Mutations at the interface of an antibody Fv with rat urinary protein 3

The surface of urinary protein 3 (Rattus norvegicus) covered by the antibody Fv had two main parts. One was a loop in which a tyrosine and a proline preceded a pair of acidic residues, and it faced mostly the heavy chain. The other was a largely nonpolar patch of strands and loop, bordered by a glutamate, and it faced mostly the light chain. All structures and binding outcomes described here were computed predictions, and none was measured experimentally.

Target sequence: LQCFRCISFDSTGFCYVGRHICQTYPDEICAWVVVTTRDGKFVYGNQSCAECNATTVEHGSLIVSTNCCSATPFCNMVHR

Starting design: VH: QITLKESGPTLVKPTQTLTLTCTFSGFSLSEPLITVSWIRQPPGKALEWLASIEWNDDKDYNPSLKSRLTVTKDTSKNQVVLTMTNMDPVDTATYYCARTGRRSLRYWGQGTLVTVSS VL: DIQMTQSPSSLSTSVGDRVTITCRASQDIDYDLAWYQQKPGKAPKLLIYDLITFKSGVASRFSGSGSGTDFTFTISSLQPEDVATYFCQQAYTNPLTFGQGTKLEIK

Computed backbone of the complex, before any changes:
Amino acid sequence: LQCFRCISFDSTGFCYVGRHICQTYPDEICAWVVVTTRDGKFVYGNQSCAECNATTVEHGSLIVSTNCCSATPFCNMVHR
Amino acid sequence: QITLKESGPTLVKPTQTLTLTCTFSGFSLSEPLITVSWIRQPPGKALEWLASIEWNDDKDYNPSLKSRLTVTKDTSKNQVVLTMTNMDPVDTATYYCARTGRRSLRYWGQGTLVTVSS
Amino acid sequence: DIQMTQSPSSLSTSVGDRVTITCRASQDIDYDLAWYQQKPGKAPKLLIYDLITFKSGVASRFSGSGSGTDFTFTISSLQPEDVATYFCQQAYTNPLTFGQGTKLEIK
């Protein structure tokens, strides 16, 4: 399964660090993570091939939301 | 549940050939992209990658040791075998097999200490 | 071959402290870096691969950053169970090469 890989993307979904395509290893699917403040303001996000479980957790003053998909190649596209 | 386990002699004399077997479960080396690698760690020293064998039987060896190493697989037995010739006391180390993904070592065996001495 | 130089070689800090370990590659390895934890008598355990991606079950207090040749591993708040030796590894090209390790202890 091919996925987008991005070390960091901005609030428009533009990958400004580490734009690439990755091929999932067995037990991996496509993933994207969005980090926001407690009041919902975007801070950054990333995309990867990962062992992924959908979660939302608090990490200090930030909310970290992990999202997973596997139905189609590049399903972890983030909108601009 | 993915597991790997190393087996073979724990004591080898200088000049002898070492043969180690990695037996694994929870995956097959016939699955695309699956790779098994051998790594060693001399006591108190850094890890050293030795060899890898892929599902498609592609092999890669550490260039500094390539003339002494052979890696093979038996997919039906879920085994990978490492052979290292002309053992020397400097080859004393813990030997690990591991399942590799995108060149990271994701699942490790417990390791086996091989001592090379007279 | 790509040489990985890790610092410090040993570190002693208190529970709750922030821990930082650095790793430098002898050439640009893009973002292809992994970090491992190894406890005495045990096999290494992968914590982070592809610079920022957690292996399953790894605590969120661990993180990785950097690019190119300079990389950093951080434990945000040291816990007693984090006493171990930590290694970086370049995953850019064969032969795979490792840092010499950082032994982490609690005061």

Binder residues carry the prefix H: (heavy chain) or L: (light chain), and target residues carry none. Numbering is sequential along each chain and follows no antibody scheme. Each mutant was made from, and compared with, the working design, meaning the best so far and initially the starting design.

(1) H:I34V was combined with H:G101M. In CDR-H1, H:Ile34 had rested against Pro26, while H:Gly101 in CDR-H3 had only grazed Tyr25. The mutant scored below the working design and was set aside. It could not be placed reliably on the target. Valine may have covered the proline less well, or methionine may have crowded the loop, but the two effects were not separated.

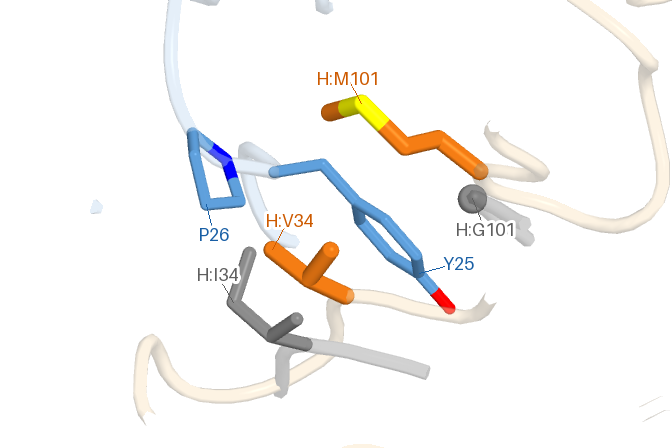
H:I34V and H:G101M near Tyr25 and Pro26, with old side chains in gray, new ones in orange and target residues in blue. Throughout, dashed lines are the polar contacts of just the one model drawn; the text follows the consensus of the predictions, so the two can differ.

(2) L:I52V was paired with L:Y92R. L:Ile52 in CDR-L2 had packed against Ile7 and Asn46, whereas L:Tyr92 in CDR-L3 had made no lasting contact. The calculation disfavored the pair, which was dropped. No dependable binding geometry emerged. The shorter valine may have loosened the packing, although an indirect effect of the arginine was also possible.

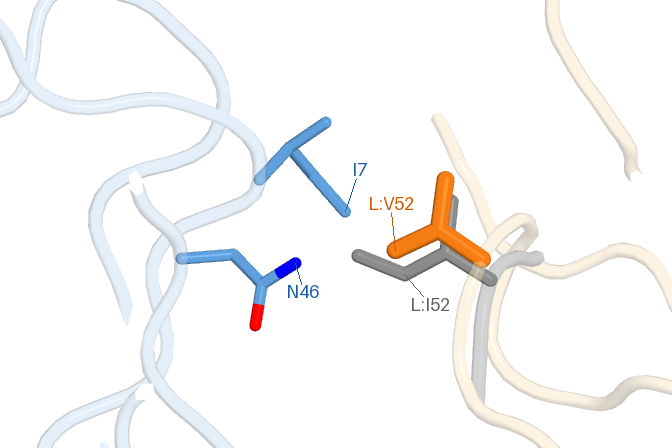
L:I52V beside Ile7 and Asn46.

(3) H:T100Y and H:Y107N both altered CDR-H3, where H:Thr100 had made a backbone hydrogen bond to Tyr25 and H:Tyr107 a hydrogen bond to Glu51. This mutant scored far below the working design and was not kept. Its contacts were uncertain. An aromatic ring may have distorted the loop, and asparagine may have been too short to reach the glutamate.

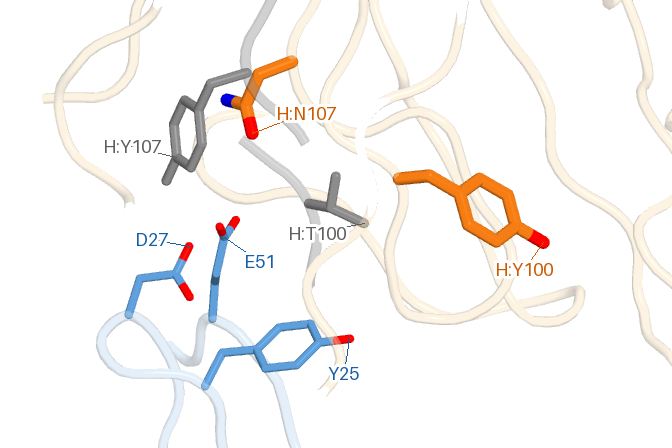
H:T100Y and H:Y107N with Tyr25, Asp27 and Glu51.

(4) L:Y49R replaced a framework tyrosine that had been hydrogen-bonded to Glu28. The mutation was strongly disfavored and was discarded. Although arginine can in principle pair with glutamate, no convincing complex was obtained. The site probably depended on the shape of the rigid ring and the placement of its hydroxyl, which a complementary charge could not replace.

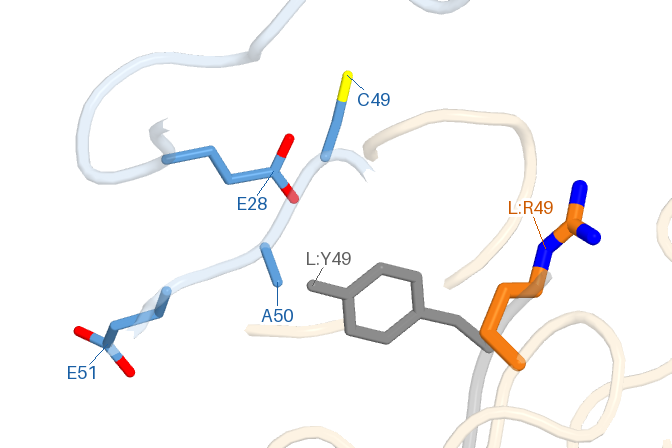
L:Y49R with Glu28, Cys49, Ala50 and Glu51.

(5) H:G101F put an aromatic ring on the CDR-H3 glycine that had lain at the edge of Tyr25. It scored far below the working design, so glycine stayed. The binding mode was unresolved. Together with the earlier methionine mutant, the result suggested that this position lacked room for a large side chain or needed the backbone freedom of glycine.

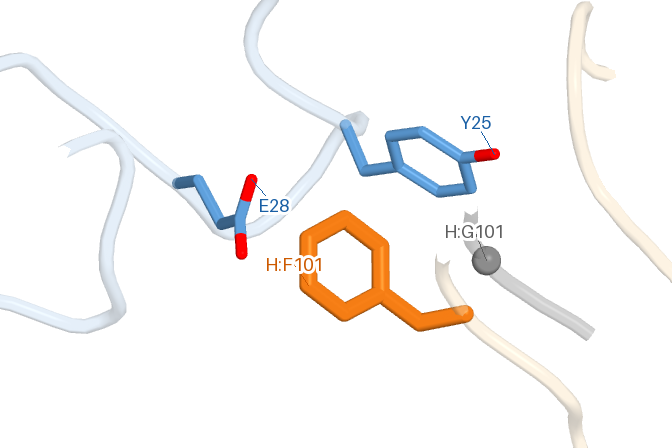
H:G101F near Tyr25 and Glu28.

(6) H:L33M was introduced with H:R102L. H:Leu33 in CDR-H1 had brushed Gln23, Thr24 and Tyr25. H:Arg102 in CDR-H3 had formed a hydrogen bond to the Gln23 backbone and a salt bridge with Glu28. The calculation strongly disfavored this mutant, and it was abandoned. Its placement was unreliable. Leucine can supply neither polar interaction of the arginine side chain, which offered a likely explanation, though the methionine was not tested alone.

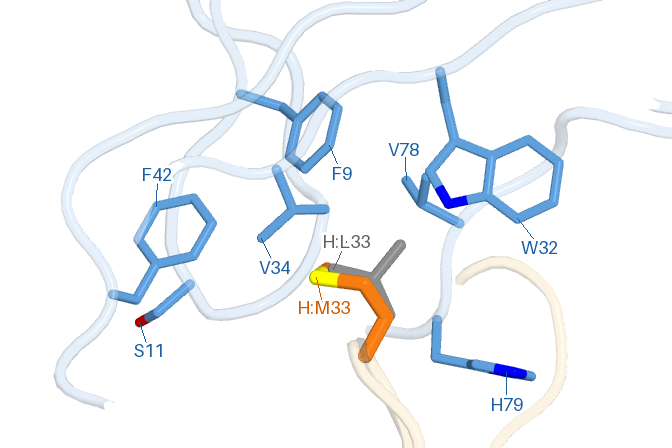
H:L33M, with the old binder laid onto the new pose, among target residues including Phe9, Trp32 and Phe42.

(7) H:T100V exchanged a hydroxyl for a methyl group in the residue that had made a backbone hydrogen bond to Tyr25. The mutant scored below the working design, and threonine was retained. New contacts could not be assigned. Because valine is close to threonine in size, the hydroxyl itself may have helped to hold the loop in shape.

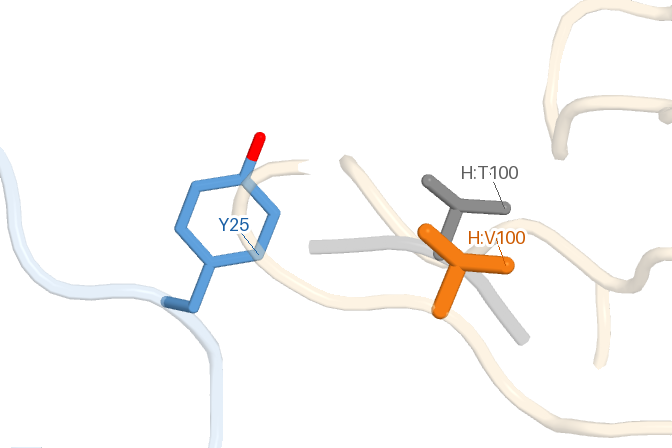
H:T100V beside Tyr25.

(8) H:T100W changed the same neighbor of Tyr25, together with L:D30Y in CDR-L1, where the aspartate had only skimmed Arg5. The combination was heavily disfavored and went no further. No trustworthy arrangement was found. Tryptophan, like tyrosine, may have been too bulky for the threonine site, although each was tested alongside another mutation.

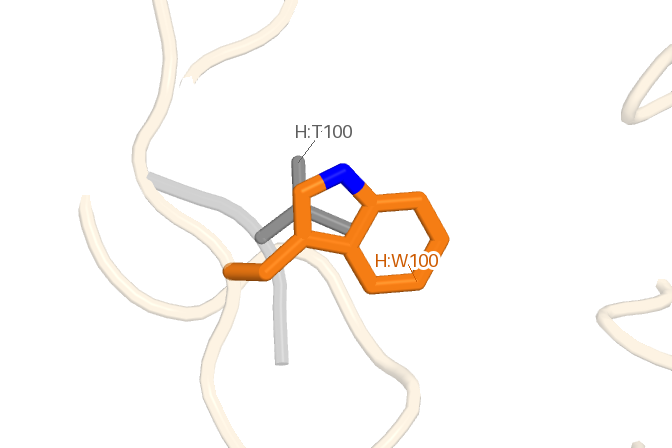
H:T100W, with the old binder laid onto the new pose and no target residue close enough to be drawn.

(9) L:F54Y added a hydroxyl to a CDR-L2 residue that had no persistent target contact. It scored about level with the working design and was not adopted. The tyrosine likewise stayed out of the interface, which probably explained the tolerance. Elsewhere, H:Leu33 gained packing against Tyr25 without evident benefit.

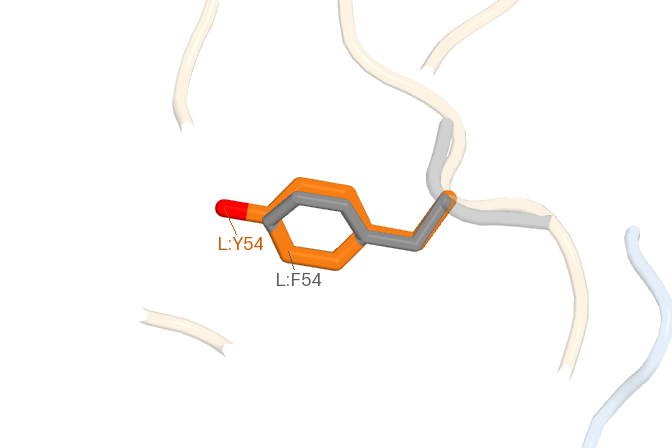
L:F54Y, with no target residue near enough to be shown.

(10) L:T53I replaced the CDR-L2 threonine that had rested on Ala50. The calculation neither favored nor disfavored it, and the working design stood. Isoleucine lay against Ser48 instead. H:Leu33 gained packing with Pro26, L:Asp30 formed a salt bridge with Arg5, and L:Tyr49 moved its hydrogen bond from Glu28 to the Glu51 backbone. The hydrogen bonds from H:Arg102 to Gln23 and from L:Ser56 to Glu51 were lost, so gains and losses may have cancelled.

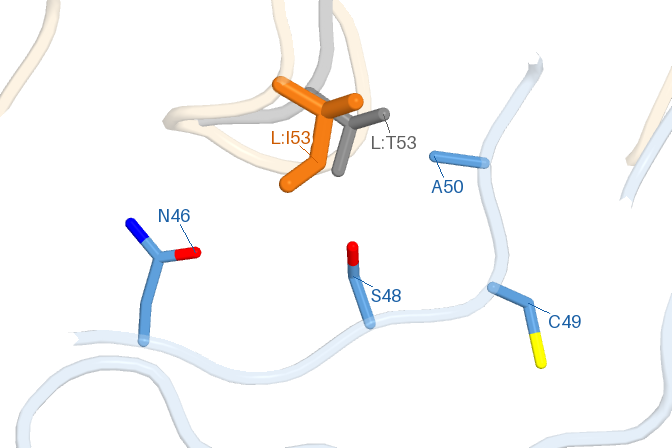
L:T53I with Asn46, Ser48, Cys49 and Ala50.

(11) L:K55G removed a CDR-L2 side chain that had lain against Glu51 and formed a salt bridge with it. The mutant was disfavored, and lysine was kept. The modelled complex was uncertain, but glycine offers neither charge nor side-chain packing, and it may also have loosened the loop.

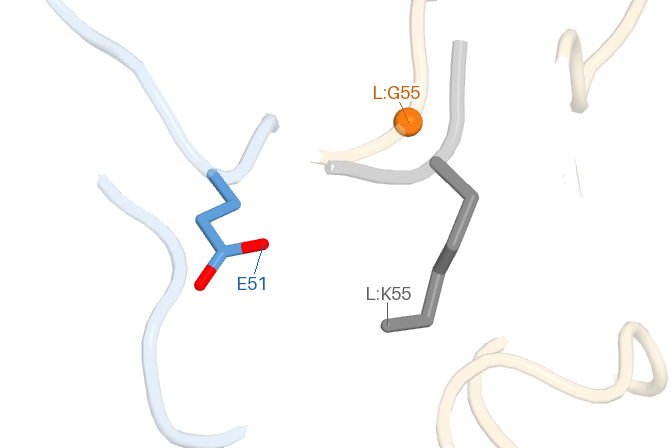
L:K55G beside Glu51.

(12) H:R106L was combined with L:F54Y. H:Arg106 in CDR-H3 had packed against Tyr25 and formed a salt bridge with Glu28, while L:Phe54 had no regular partner. The pair scored far below the working design and was rejected. No binding mode could be established. Since L:F54Y alone had been neutral, the loss of the arginine and its charge pairing was the probable cause.

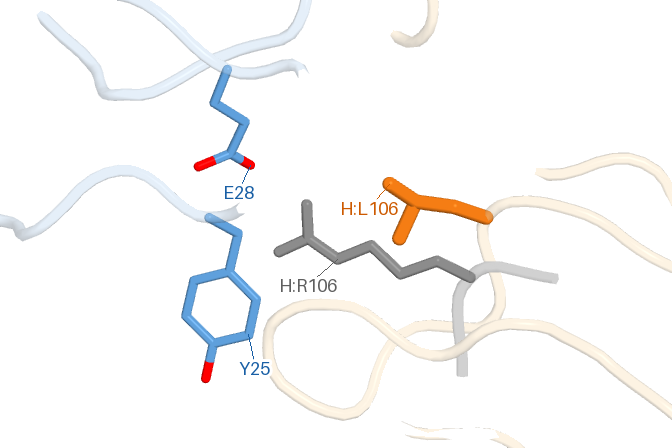
H:R106L with Tyr25 and Glu28.

(13) L:I52V, at the contact with Ile7 and Asn46, was joined by L:T93E in CDR-L3, where threonine had not steadily engaged the target. The calculation strongly disfavored the mutant, leaving the working design unchanged. Its geometry remained in doubt. Both mutants containing L:I52V had now fared poorly, which pointed to a need for the full isoleucine side chain without isolating that effect.

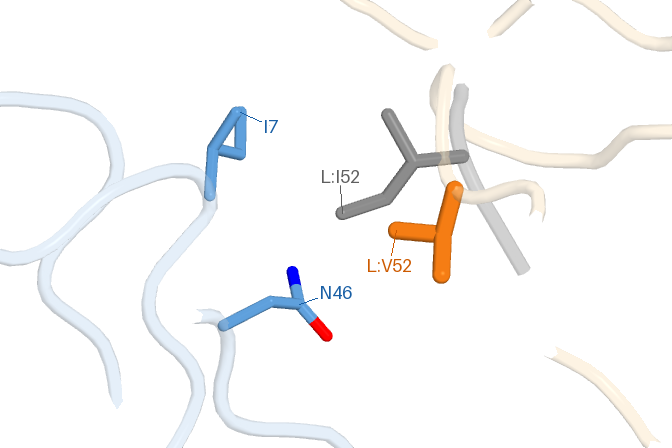
L:I52V shown with Ile7 and Asn46.

(14) H:T35E placed an acidic side chain in CDR-H1, where threonine had made only marginal contact with Tyr25. This mutant scored above the working design and replaced it. The glutamate was equally peripheral to Tyr25, and the hydrogen bond between H:Tyr107 and Glu51 was lost. The contacts therefore did not explain the gain.

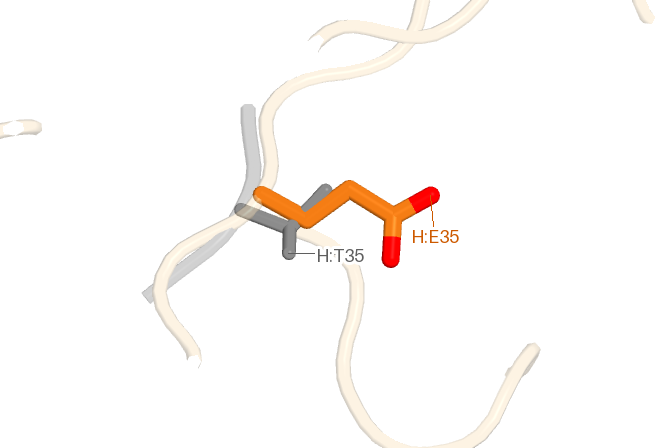
H:T35E, with no target residue close enough to be drawn.

(15) L:T53V and L:T93E were made on the design carrying H:T35E. L:Thr53 had packed against Ala50, and L:Thr93 had no stable contact. The calculation favored the pair, and both were carried forward. Valine kept the Ala50 contact, while the glutamate found no steady partner. A nonpolar group of threonine's size may have suited the alanine without the shift seen for isoleucine, but neither mutation could be credited alone.

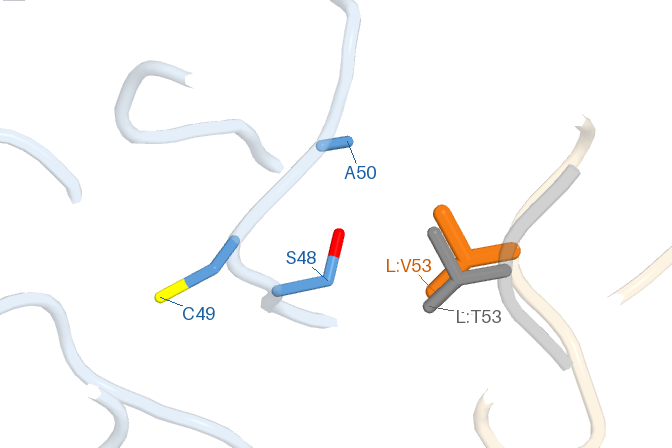
L:T53V with Ser48, Cys49 and Ala50.

(16) H:E31T in CDR-H1 was paired with L:L33I in CDR-L1. Neither original residue had touched the target consistently. The mutant scored slightly above the working design, and both mutations were kept. H:Thr31 just reached Pro26, and L:Ile33 remained outside the interface. Removing a negative charge near the acidic loop may have helped, but the contacts gave no clear reason.

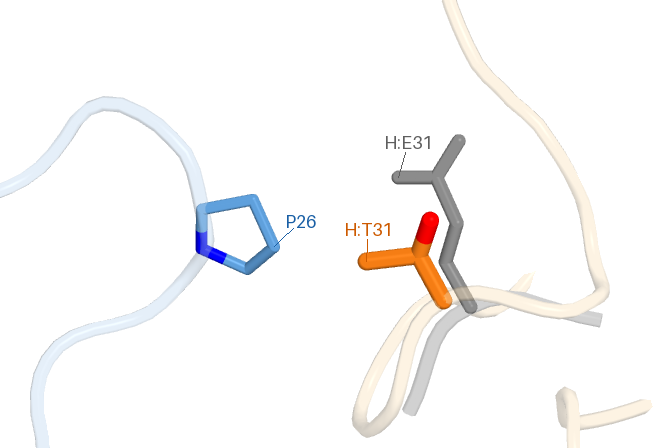
H:E31T near Pro26.

The best design overall was mutant 16, which carried H:E31T, H:T35E, L:L33I, L:T53V and L:T93E. It scored far above the starting design, and its interface was predicted with confidence.

Final design: VH: QITLKESGPTLVKPTQTLTLTCTFSGFSLSTPLIEVSWIRQPPGKALEWLASIEWNDDKDYNPSLKSRLTVTKDTSKNQVVLTMTNMDPVDTATYYCARTGRRSLRYWGQGTLVTVSS VL: DIQMTQSPSSLSTSVGDRVTITCRASQDIDYDIAWYQQKPGKAPKLLIYDLIVFKSGVASRFSGSGSGTDFTFTISSLQPEDVATYFCQQAYENPLTFGQGTKLEIK

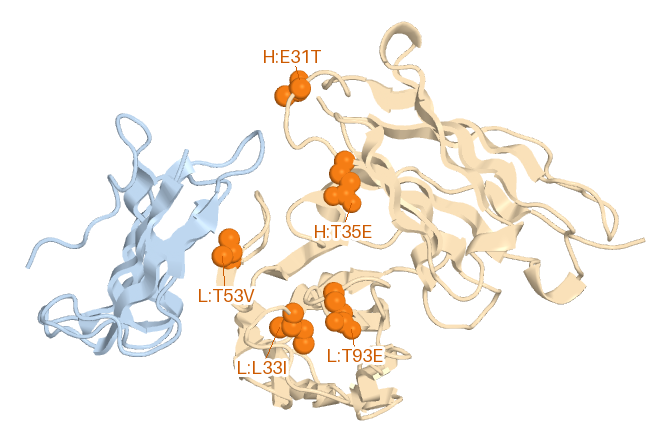
The whole final complex, with the target in pale blue, the binder in pale orange and the side chains that differ from the start as orange spheres.

Taken together, the predictions favored a binder that met the target's acidic residues with positive charges and hydrogen-bond donors. In the final model, H:Arg99 paired with Asp27, H:Arg102 and H:Arg106 with Glu28, and L:Lys55 with Glu51. Hydrogen bonds linked L:Tyr49 to Glu28, and H:Tyr107 and the L:Ser56 backbone to Glu51. The less polar surface was matched by aliphatic and aromatic side chains. H:Leu33 and H:Ile34 covered Pro26, L:Tyr31 lay across Ile7, Val17 and Gly18, L:Leu51 and L:Ile52 also met Ile7, and the compact L:Val53 sat on Ala50.

The calculations favored keeping H:Thr100 and H:Gly101, and they weighed against bulky residues at either position. They also disfavored arginine in place of L:Tyr49, as well as mutants that removed a salt-bridging side chain or shortened H:Ile34 or L:Ile52, although several of those changes were tested only in pairs. The predicted gains in binding came with glutamate at H:35 and with conservative or peripheral mutations that left the charged core of the interface in place.